# Designing a minibinder against the hxlR-type domain of MT3179

A phenylalanine at the end of a target helix stands out at this site, with side chains from both ends of the starting binder gathered around it. The target is the hxlR-type helix-turn-helix domain of MT3179, an uncharacterized transcriptional regulator from Mycobacterium tuberculosis.

Target sequence: ESVGRALELVGERWTLLILREAFFGVRRFGQLARNLGIPRPTLSSRLRMLVELGLFDRVPYSSDPERHEYRLTEAGRDLFAAIVVLMQWGDEYLPRPE

Starting minibinder, 89 residues: EMVFIDVVKKAFKEGKLSLEDARQVLNMVYALADKVDAYVRAKSEEKKEKLREEIREGLRKVREKFGLEELMSDEVIDAIVDELIRRNQ

Predicted complex (target, then binder):
Amino acid sequence: ESVGRALELVGERWTLLILREAFFGVRRFGQLARNLGIPRPTLSSRLRMLVELGLFDRVPYSSDPERHEYRLTEAGRDLFAAIVVLMQWGDEYLPRPE
Amino acid sequence: EMVFIDVVKKAFKEGKLSLEDARQVLNMVYALADKVDAYVRAKSEEKKEKLREEIREGLRKVREKFGLEELMSDEVIDAIVDELIRRNQ
Repeated sequence: ESVGRALELVGERWTLLILREAFFGVRRFGQLARNLGIPRPTLSSRLRMLVELGLFDRVPYSSDPERHEYRLTEAGRDLFAAIVVLMQWGDEYLPRPE
Repeated sequence: EMVFIDVVKKAFKEGKLSLEDARQVLNMVYALADKVDAYVRAKSEEKKEKLREEIREGLRKVREKFGLEELMSDEVIDAIVDELIRRNQ
């Protein structure tokens, strides 16, 4: 069920944070890891999944040695936009935690 | 404190952006990523200054297109530019 899969994805702690950093143009694995304070094996696993889901492209940016960066696809940008609107809805209608 | 994301949320709350408008705003800001990267890599202060102005102008275009003058003062635009640059350094 696509809505259930979407919910599991957006409910995963690091997915939102990775999407947000990438939205601001952070593309390199090391910089993502530093900015987020995420364990590198976890980041590797999450990025692989996000690429498989079509939310990121893994793109070469140098060739000797070949190095890659991660860019949001249109689908990834659309997902992030939906998340921001959902966060506004939550801010509007749900109790604020103390 | 995500200055840009807070602007989008407030604009949506105030009825100034539809969901589609929010998608367009985010896409227009994401399109500035190459200029932000160029800013970080630039060696001369003259080139950095030019690139910073181009990023600022991109955000002014967002402000104009979506009528966000009350939410995106020049001060807020400068804060967003600083936010974009900071995250890429």

All structures and binding effects here are computed, and none is measured. Each variant is made from the working design, meaning the best so far, which at first is the starting sequence. All changes are in the binder.

## Tyrosine in place of Ala22, alanine in place of Arg23, aspartate in place of Ala33, histidine in place of Arg87

On binder helix 2, both alanines only graze the target, while Arg23 forms a salt bridge with target Asp78. Arg87, on helix 4, pairs with target Glu21 and rests on that prominent ring, Phe24.

The predicted consequence for complex formation is a large loss. No reliable bound arrangement emerges, so contacts cannot tell us which change is responsible.

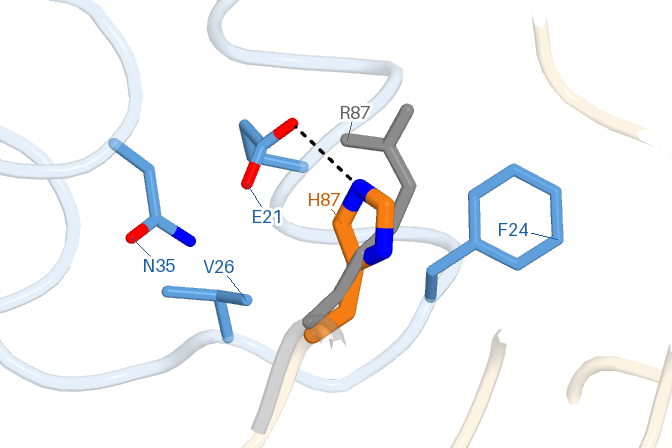
Histidine in place of Arg87 near target Glu21, Phe24 and Asn35, with the old side chain gray, the new one orange and target residues blue. Dashes in these pictures mark polar contacts in a single prediction; the discussion ignores those that don't recur across predictions.

## Asparagine in place of Arg23, threonine in place of Arg87

These two arginines supply the salt bridges to target Asp78 and Glu21. Set against the working design, the variant's computed affinity comes out behind.

Asn23 still hydrogen-bonds to target Asp78, whereas Thr87 stays on target Phe24 but loses Glu21. Weaker pairing with these acids is a likely cause, though neither change is isolated.

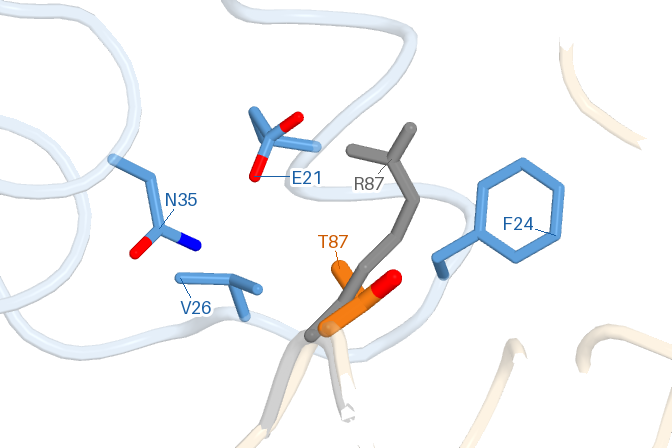
Threonine in place of Arg87, near target Glu21, Phe24 and Asn35.

## Histidine in place of Lys9

Lys9, on helix 1, lies along target Met87 and Gln88 and forms a salt bridge with Asp91. With histidine there, the binder is expected to bind worse.

His9 hydrogen-bonds to target Gln88 but loses the other two partners. Being shorter and mostly uncharged, it probably cannot stand in for lysine.

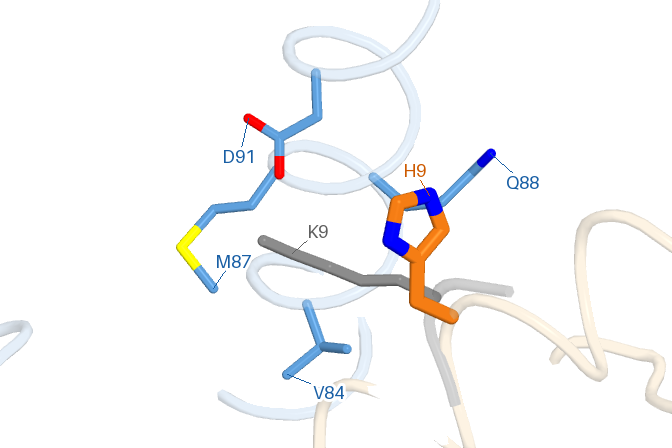
Histidine in place of Lys9, near target Met87, Gln88 and Asp91.

## Phenylalanine in place of Arg23 and Asn27, tryptophan in place of Ala33, glutamate in place of Asp34

Along helix 2, Arg23, Asn27 and Asp34 make polar links to target Asp78, Arg77 and Arg27 respectively, and Ala33 sits close to target Gly25.

The predicted verdict is a severely impaired binder, with no dependable model of the complex. Three new rings may crowd this polar stretch, but there are no contacts to check that against.

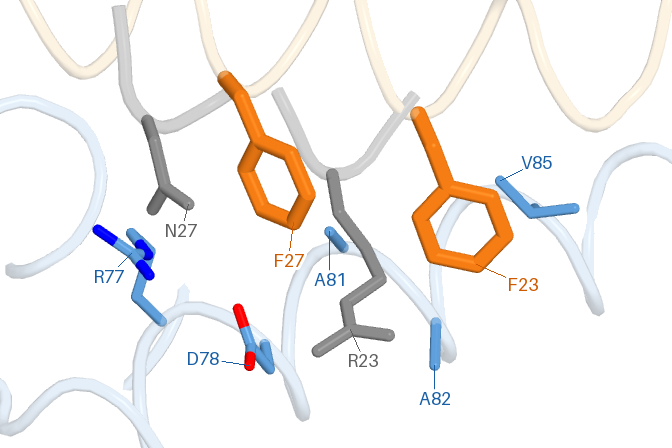
Phenylalanine in place of Arg23 and Asn27, near target Arg77, Asp78 and Ala81.

## Histidine in place of Arg23

Besides pairing with target Asp78, Arg23 leans on target Ala81. Predicted binding after this change is about the same.

His23 rests against target Asp78 and hydrogen-bonds to it, which suggests that a full salt bridge is optional here. The working design keeps arginine.

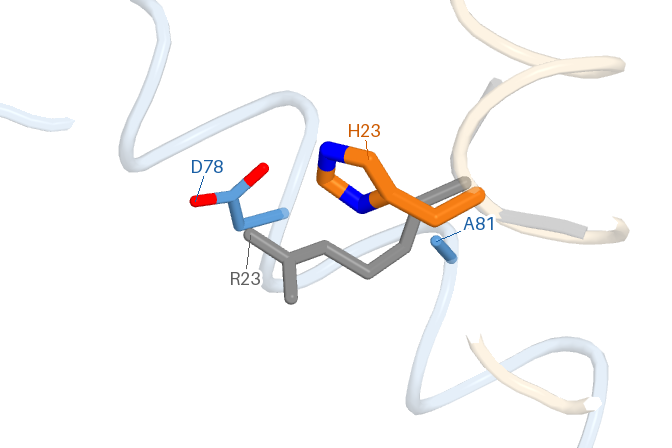
Histidine in place of Arg23, near target Asp78 and Ala81.

## Leucine in place of Ile5, arginine in place of Lys13, tryptophan in place of Leu84, phenylalanine in place of Asn88

On helix 1, Ile5 touches target Phe24, Phe80 and Val84, and Lys13 touches target Gln88. On helix 4, Leu84 meets target Phe24 while Asn88 hydrogen-bonds to the target backbone there.

These changes yield a binder modelled as equivalent to the working design. Leu5 keeps both aromatic partners and Arg13 keeps target Gln88. Phe88 loses the asparagine's hydrogen bonds, but Trp84 makes one to the backbone of target Phe24, perhaps compensating.

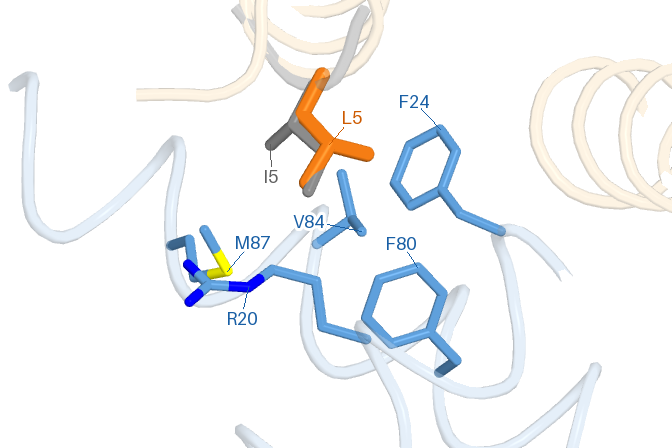
Leucine in place of Ile5, near target Arg20, Phe24 and Phe80.

## Serine in place of Lys9, tyrosine in place of Asn27

Lys9 reaches target Asp91, and Asn27 hydrogen-bonds to target Arg77. The computed effect on complex formation is a loss.

Ser9 touches only target Gln88, while Tyr27 lies on target Arg77 and bonds to Asp78. The missing salt bridge would fit the earlier His9 result, although tyrosine may contribute.

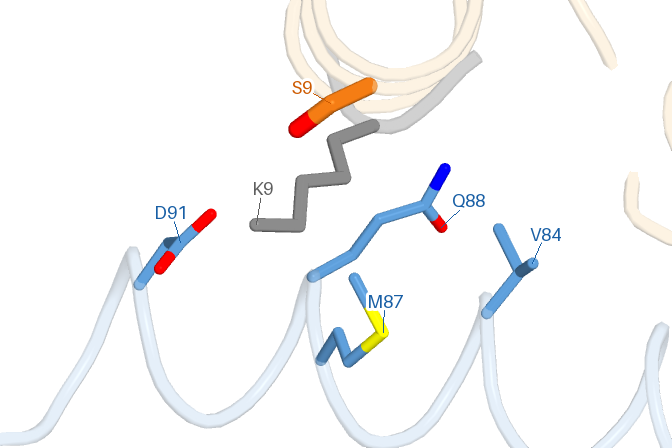
Serine in place of Lys9, near target Met87, Gln88 and Asp91.

## Histidine in place of Leu26

Leu26, on helix 2, sits against target Phe23, Phe80 and Ala81. This variant's predicted affinity comes out ahead, and it becomes the working design.

His26 keeps both rings as neighbours, adds target Arg77 and hydrogen-bonds to the backbone of target Phe23. Binder Phe4 and Val8 also come to touch target Phe80. Either the new bond or this repacking could explain the gain.

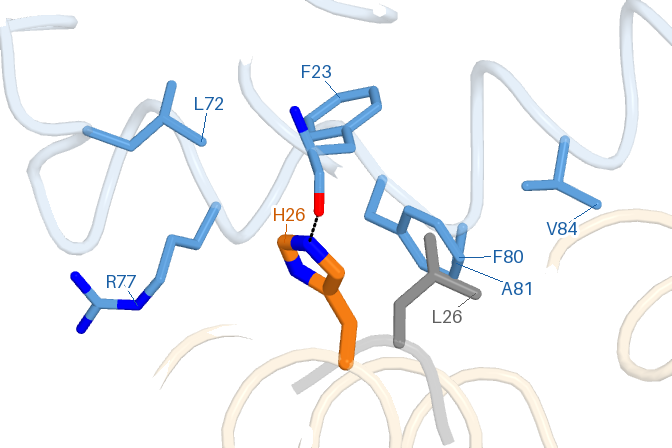
Histidine in place of Leu26, near target Phe23, Arg77 and Phe80.

## Proline in place of Glu1, serine in place of Met2, histidine in place of Arg87, glutamate in place of Gln89

At the N terminus, Glu1 has no steady partner and Met2 touches target Arg20, Phe24 and Met87. At the other end, Arg87 pairs with target Glu21, and the Gln89 backbone bonds to target Arg34.

With these changes, the binder is expected to bind about as well. His87 holds target Glu21 through a hydrogen bond, while Ser2 gives up most of the methionine's packing. New salt bridges elsewhere may offset that.

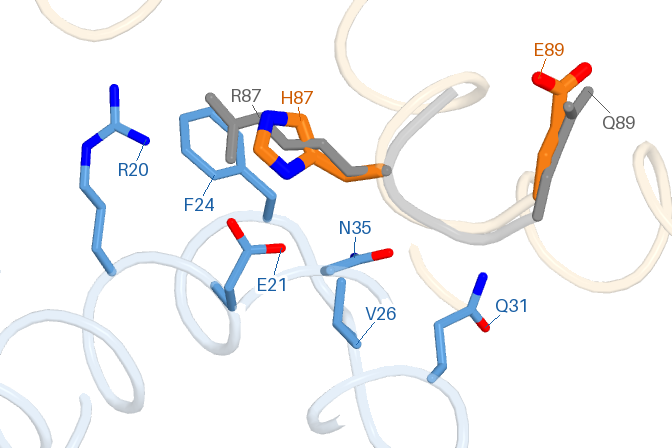
Histidine in place of Arg87 and glutamate in place of Gln89, near target Glu21, Phe24 and Gln31.

## Serine in place of Leu19, leucine in place of His26, tryptophan in place of Tyr30, glutamate in place of Ala33

On helix 2, Leu19 and Ala33 make only glancing contact. His26 and Tyr30 hydrogen-bond to the target backbone at Phe23 and Leu72.

The computed verdict is a much poorer binder. Both backbone bonds disappear, although Glu33 makes another at target Gly25. Undoing the histidine's gain probably accounts for part of the drop.

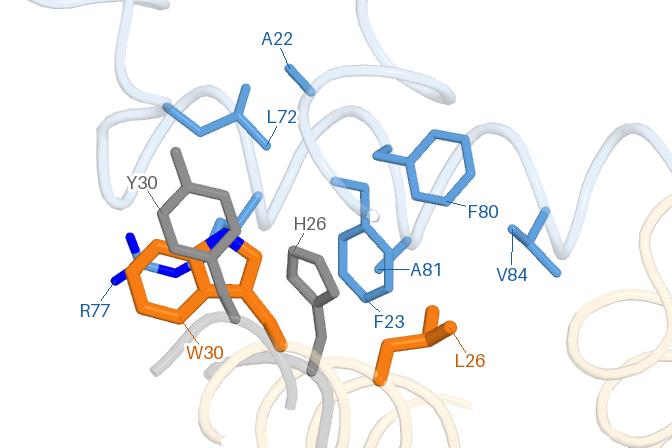
Tryptophan in place of Tyr30 and leucine in place of His26, near target Phe23, Leu72 and Arg77.

## Glutamine in place of Lys9, valine in place of Phe12, arginine in place of Asp37, leucine in place of Arg87

Lys9, Asp37 (helix 2) and Arg87 form salt bridges with target Asp91, Arg28 and Glu21 respectively. Phe12, on helix 1, covers target Val84 and Val85.

Predicted binding is greatly reduced. All those bridges go, though Gln9 still hydrogen-bonds to target Asp91. Val12 scarcely reaches the surface, and Arg37 puts a positive charge beside target Arg27. Poorer charge matching and lost packing probably add up.

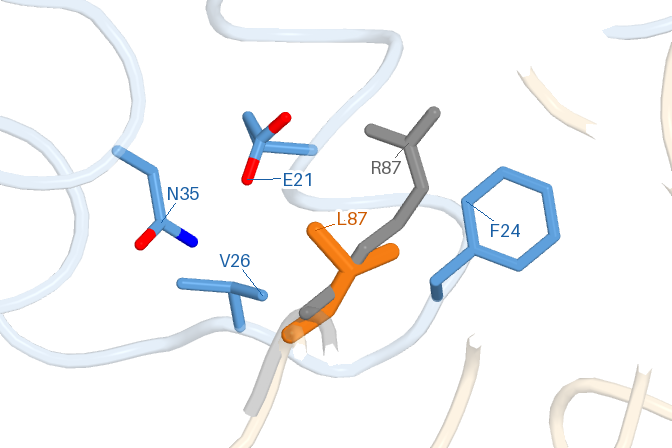
Leucine in place of Arg87, near target Glu21, Phe24 and Asn35.

## Glutamate in place of Met2, leucine in place of Phe12, glutamine in place of His26, aspartate in place of Glu70

Met2 lies against target Arg20, Phe12 covers the two target valines, and His26 bonds to the backbone of target Phe23. Glu70, in a loop, has no lasting contact.

The changes yield a binder predicted to match the working design. Gln26 preserves the backbone bond, suggesting that an amide can do this job. Glu2 pairs with target Arg20, possibly balancing Leu12's loss of target Val85.

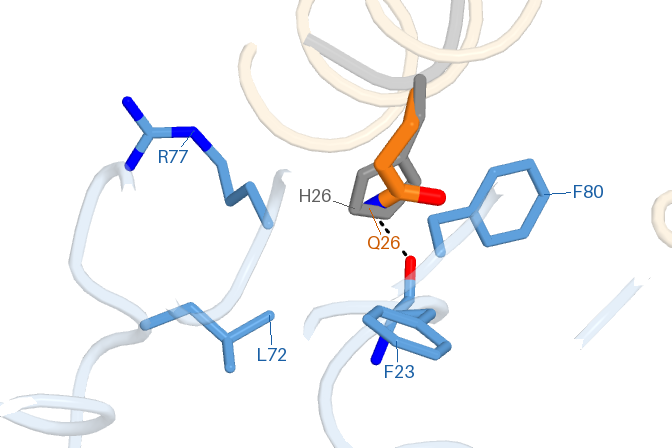
Glutamine in place of His26, near target Phe23 and Phe80.

## Arginine in place of Lys9, valine in place of His26, tyrosine in place of Arg87, glycine in place of Asn88

Lys9 and Arg87 pair with target acids, while His26 and Asn88 bond to the target backbone at Phe23 and Phe24.

The modelled consequence for complex formation is a large loss. The binder cannot be placed on the target with confidence, leaving the cause unresolved.

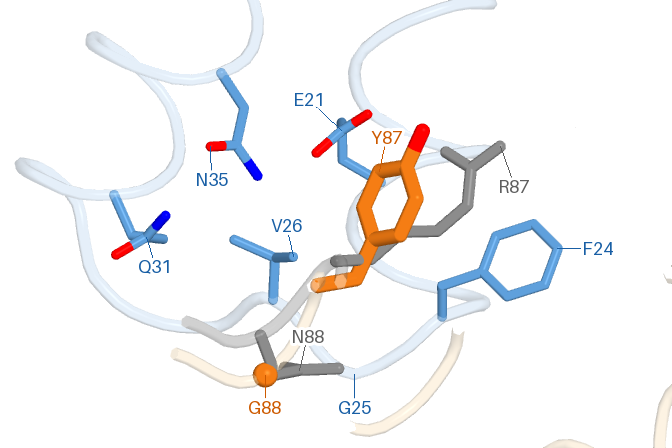
Tyrosine in place of Arg87 and glycine in place of Asn88, near target Glu21, Phe24 and Val26.

## Phenylalanine in place of Leu84, alanine in place of Gln89

Leu84 touches target Phe24, and the terminal Gln89 bonds through its backbone to target Arg34. Against the working design, predicted affinity falls behind.

Phe84 still meets target Phe24, and the Ala89 backbone bonds to target Gln31 instead. These modest shifts do not clearly explain the loss.

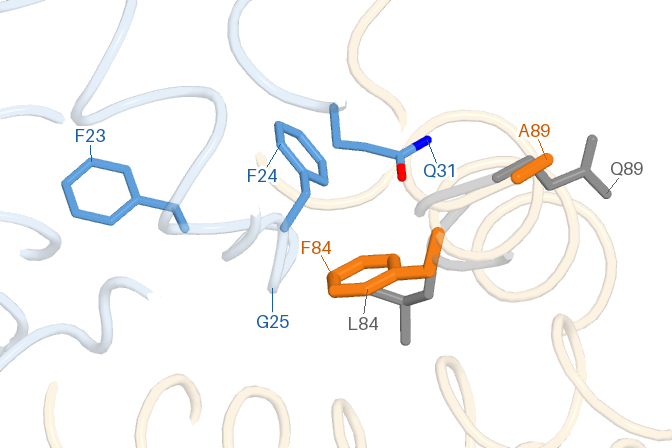
Phenylalanine in place of Leu84 and alanine in place of Gln89, near target Phe24 and Gln31.

## Tyrosine in place of Phe4, histidine in place of Arg87

Phe4, on helix 1, contacts target Phe24 and Phe80, and Arg87 pairs with target Glu21. With both changes, the binder is expected to bind better, and both join His26 in the working design.

Tyr4 keeps the same partners, while His87 hydrogen-bonds to target Glu21 and stays on Phe24. His87 also appeared in an equivalent variant, which hints at a role for tyrosine, but neither is tested alone.

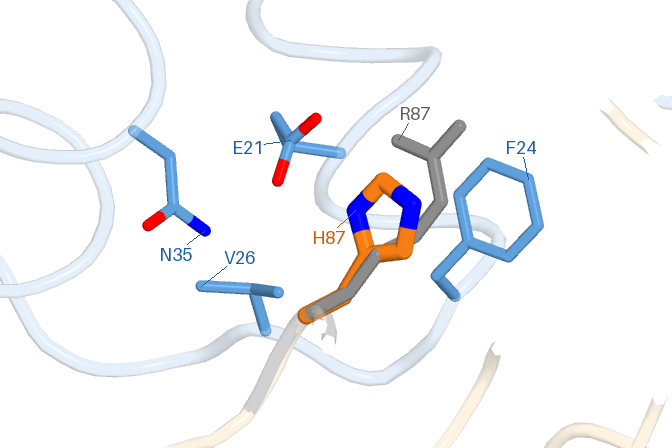
Histidine in place of Arg87, near target Glu21, Phe24 and Asn35.

## Methionine in place of His26

In the current working design, His26 touches target Phe23, Arg77 and Phe80, without its earlier backbone bond. Computed binding after the change is essentially unchanged, so histidine stays.

Met26 reaches the same residues. Fitting this pocket may therefore matter more than hydrogen bonding within it.

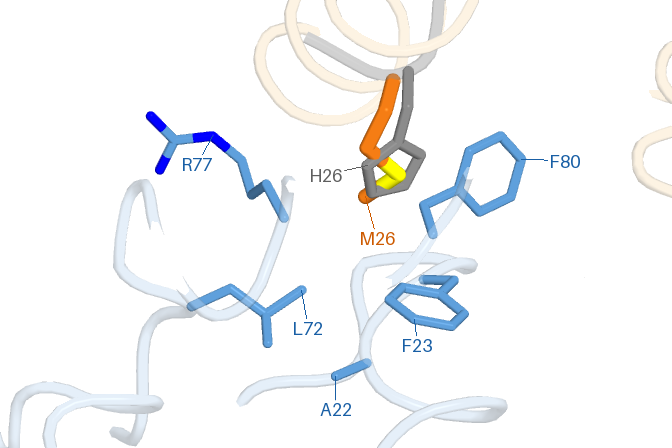
Methionine in place of His26, near target Phe23, Arg77 and Phe80.

## Serine in place of Met2, glutamate in place of Asp21, threonine in place of Ala42, phenylalanine in place of Leu84

Met2 now rests on target Arg20, and Leu84 on target Phe24. Asp21 (helix 2) and Ala42 (a loop) have no steady target partners.

The changes yield a binder predicted to be slightly tighter, and all are kept. Ser2 only brushes the target, but binder Glu1 gains a salt bridge with target Arg20, which may help. Phe84 stays on target Phe24; it also featured in an earlier loss, and no single change can take the credit.

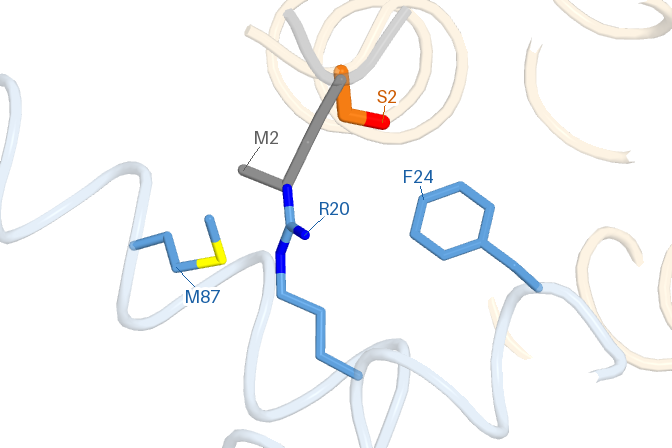
Serine in place of Met2, near target Arg20, Phe24 and Met87.

## The resulting design and what the target wants

That last variant is the best overall, predicted to bind far better than the start through a confidently modelled interface. Its new residues are Ser2, Tyr4, Glu21, His26, Thr42, Phe84 and His87.

Final sequence: ESVYIDVVKKAFKEGKLSLEEARQVHNMVYALADKVDAYVRTKSEEKKEKLREEIREGLRKVREKFGLEELMSDEVIDAIVDEFIRHNQ

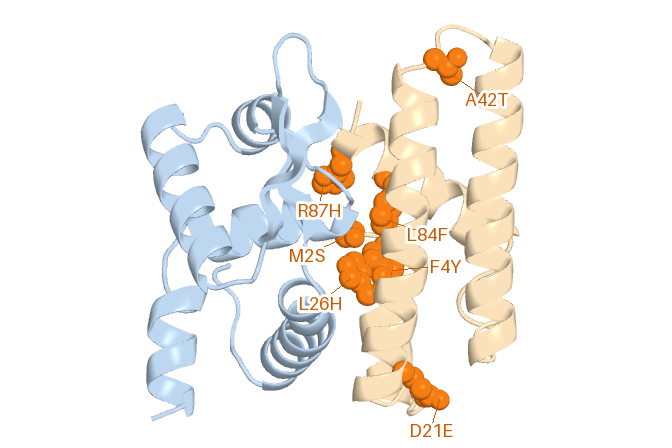
The whole final complex, with the target pale blue, the binder pale orange and side chains that differ from the start as orange spheres.

The predictions favor aromatic or aliphatic side chains at binder positions 4, 5, 8, 12 and 84, covering target Phe24, Phe80, Val84 and Val85. Beside target Phe23, binder position 26 prefers histidine to leucine, the only gain traced to a single change. Methionine does about as well, and glutamine appears tolerated.

Around that core, they favor matched polar partners: binder Lys9 for target Asp91, binder Asp34 and Asp37 for target Arg27 and Arg28, and binder Asn27 for target Arg77. Binder Tyr30 and Asn88 supply hydrogen bonds to the target backbone. Positions 23 and 87 accept arginine or histidine facing target Asp78 and Glu21.

They disfavor shortening binder Lys9. On the weaker evidence of combined changes, they also argue against crowding helix 2 with large rings, placing positive charge beside the target's arginine loop, and removing several polar links at once.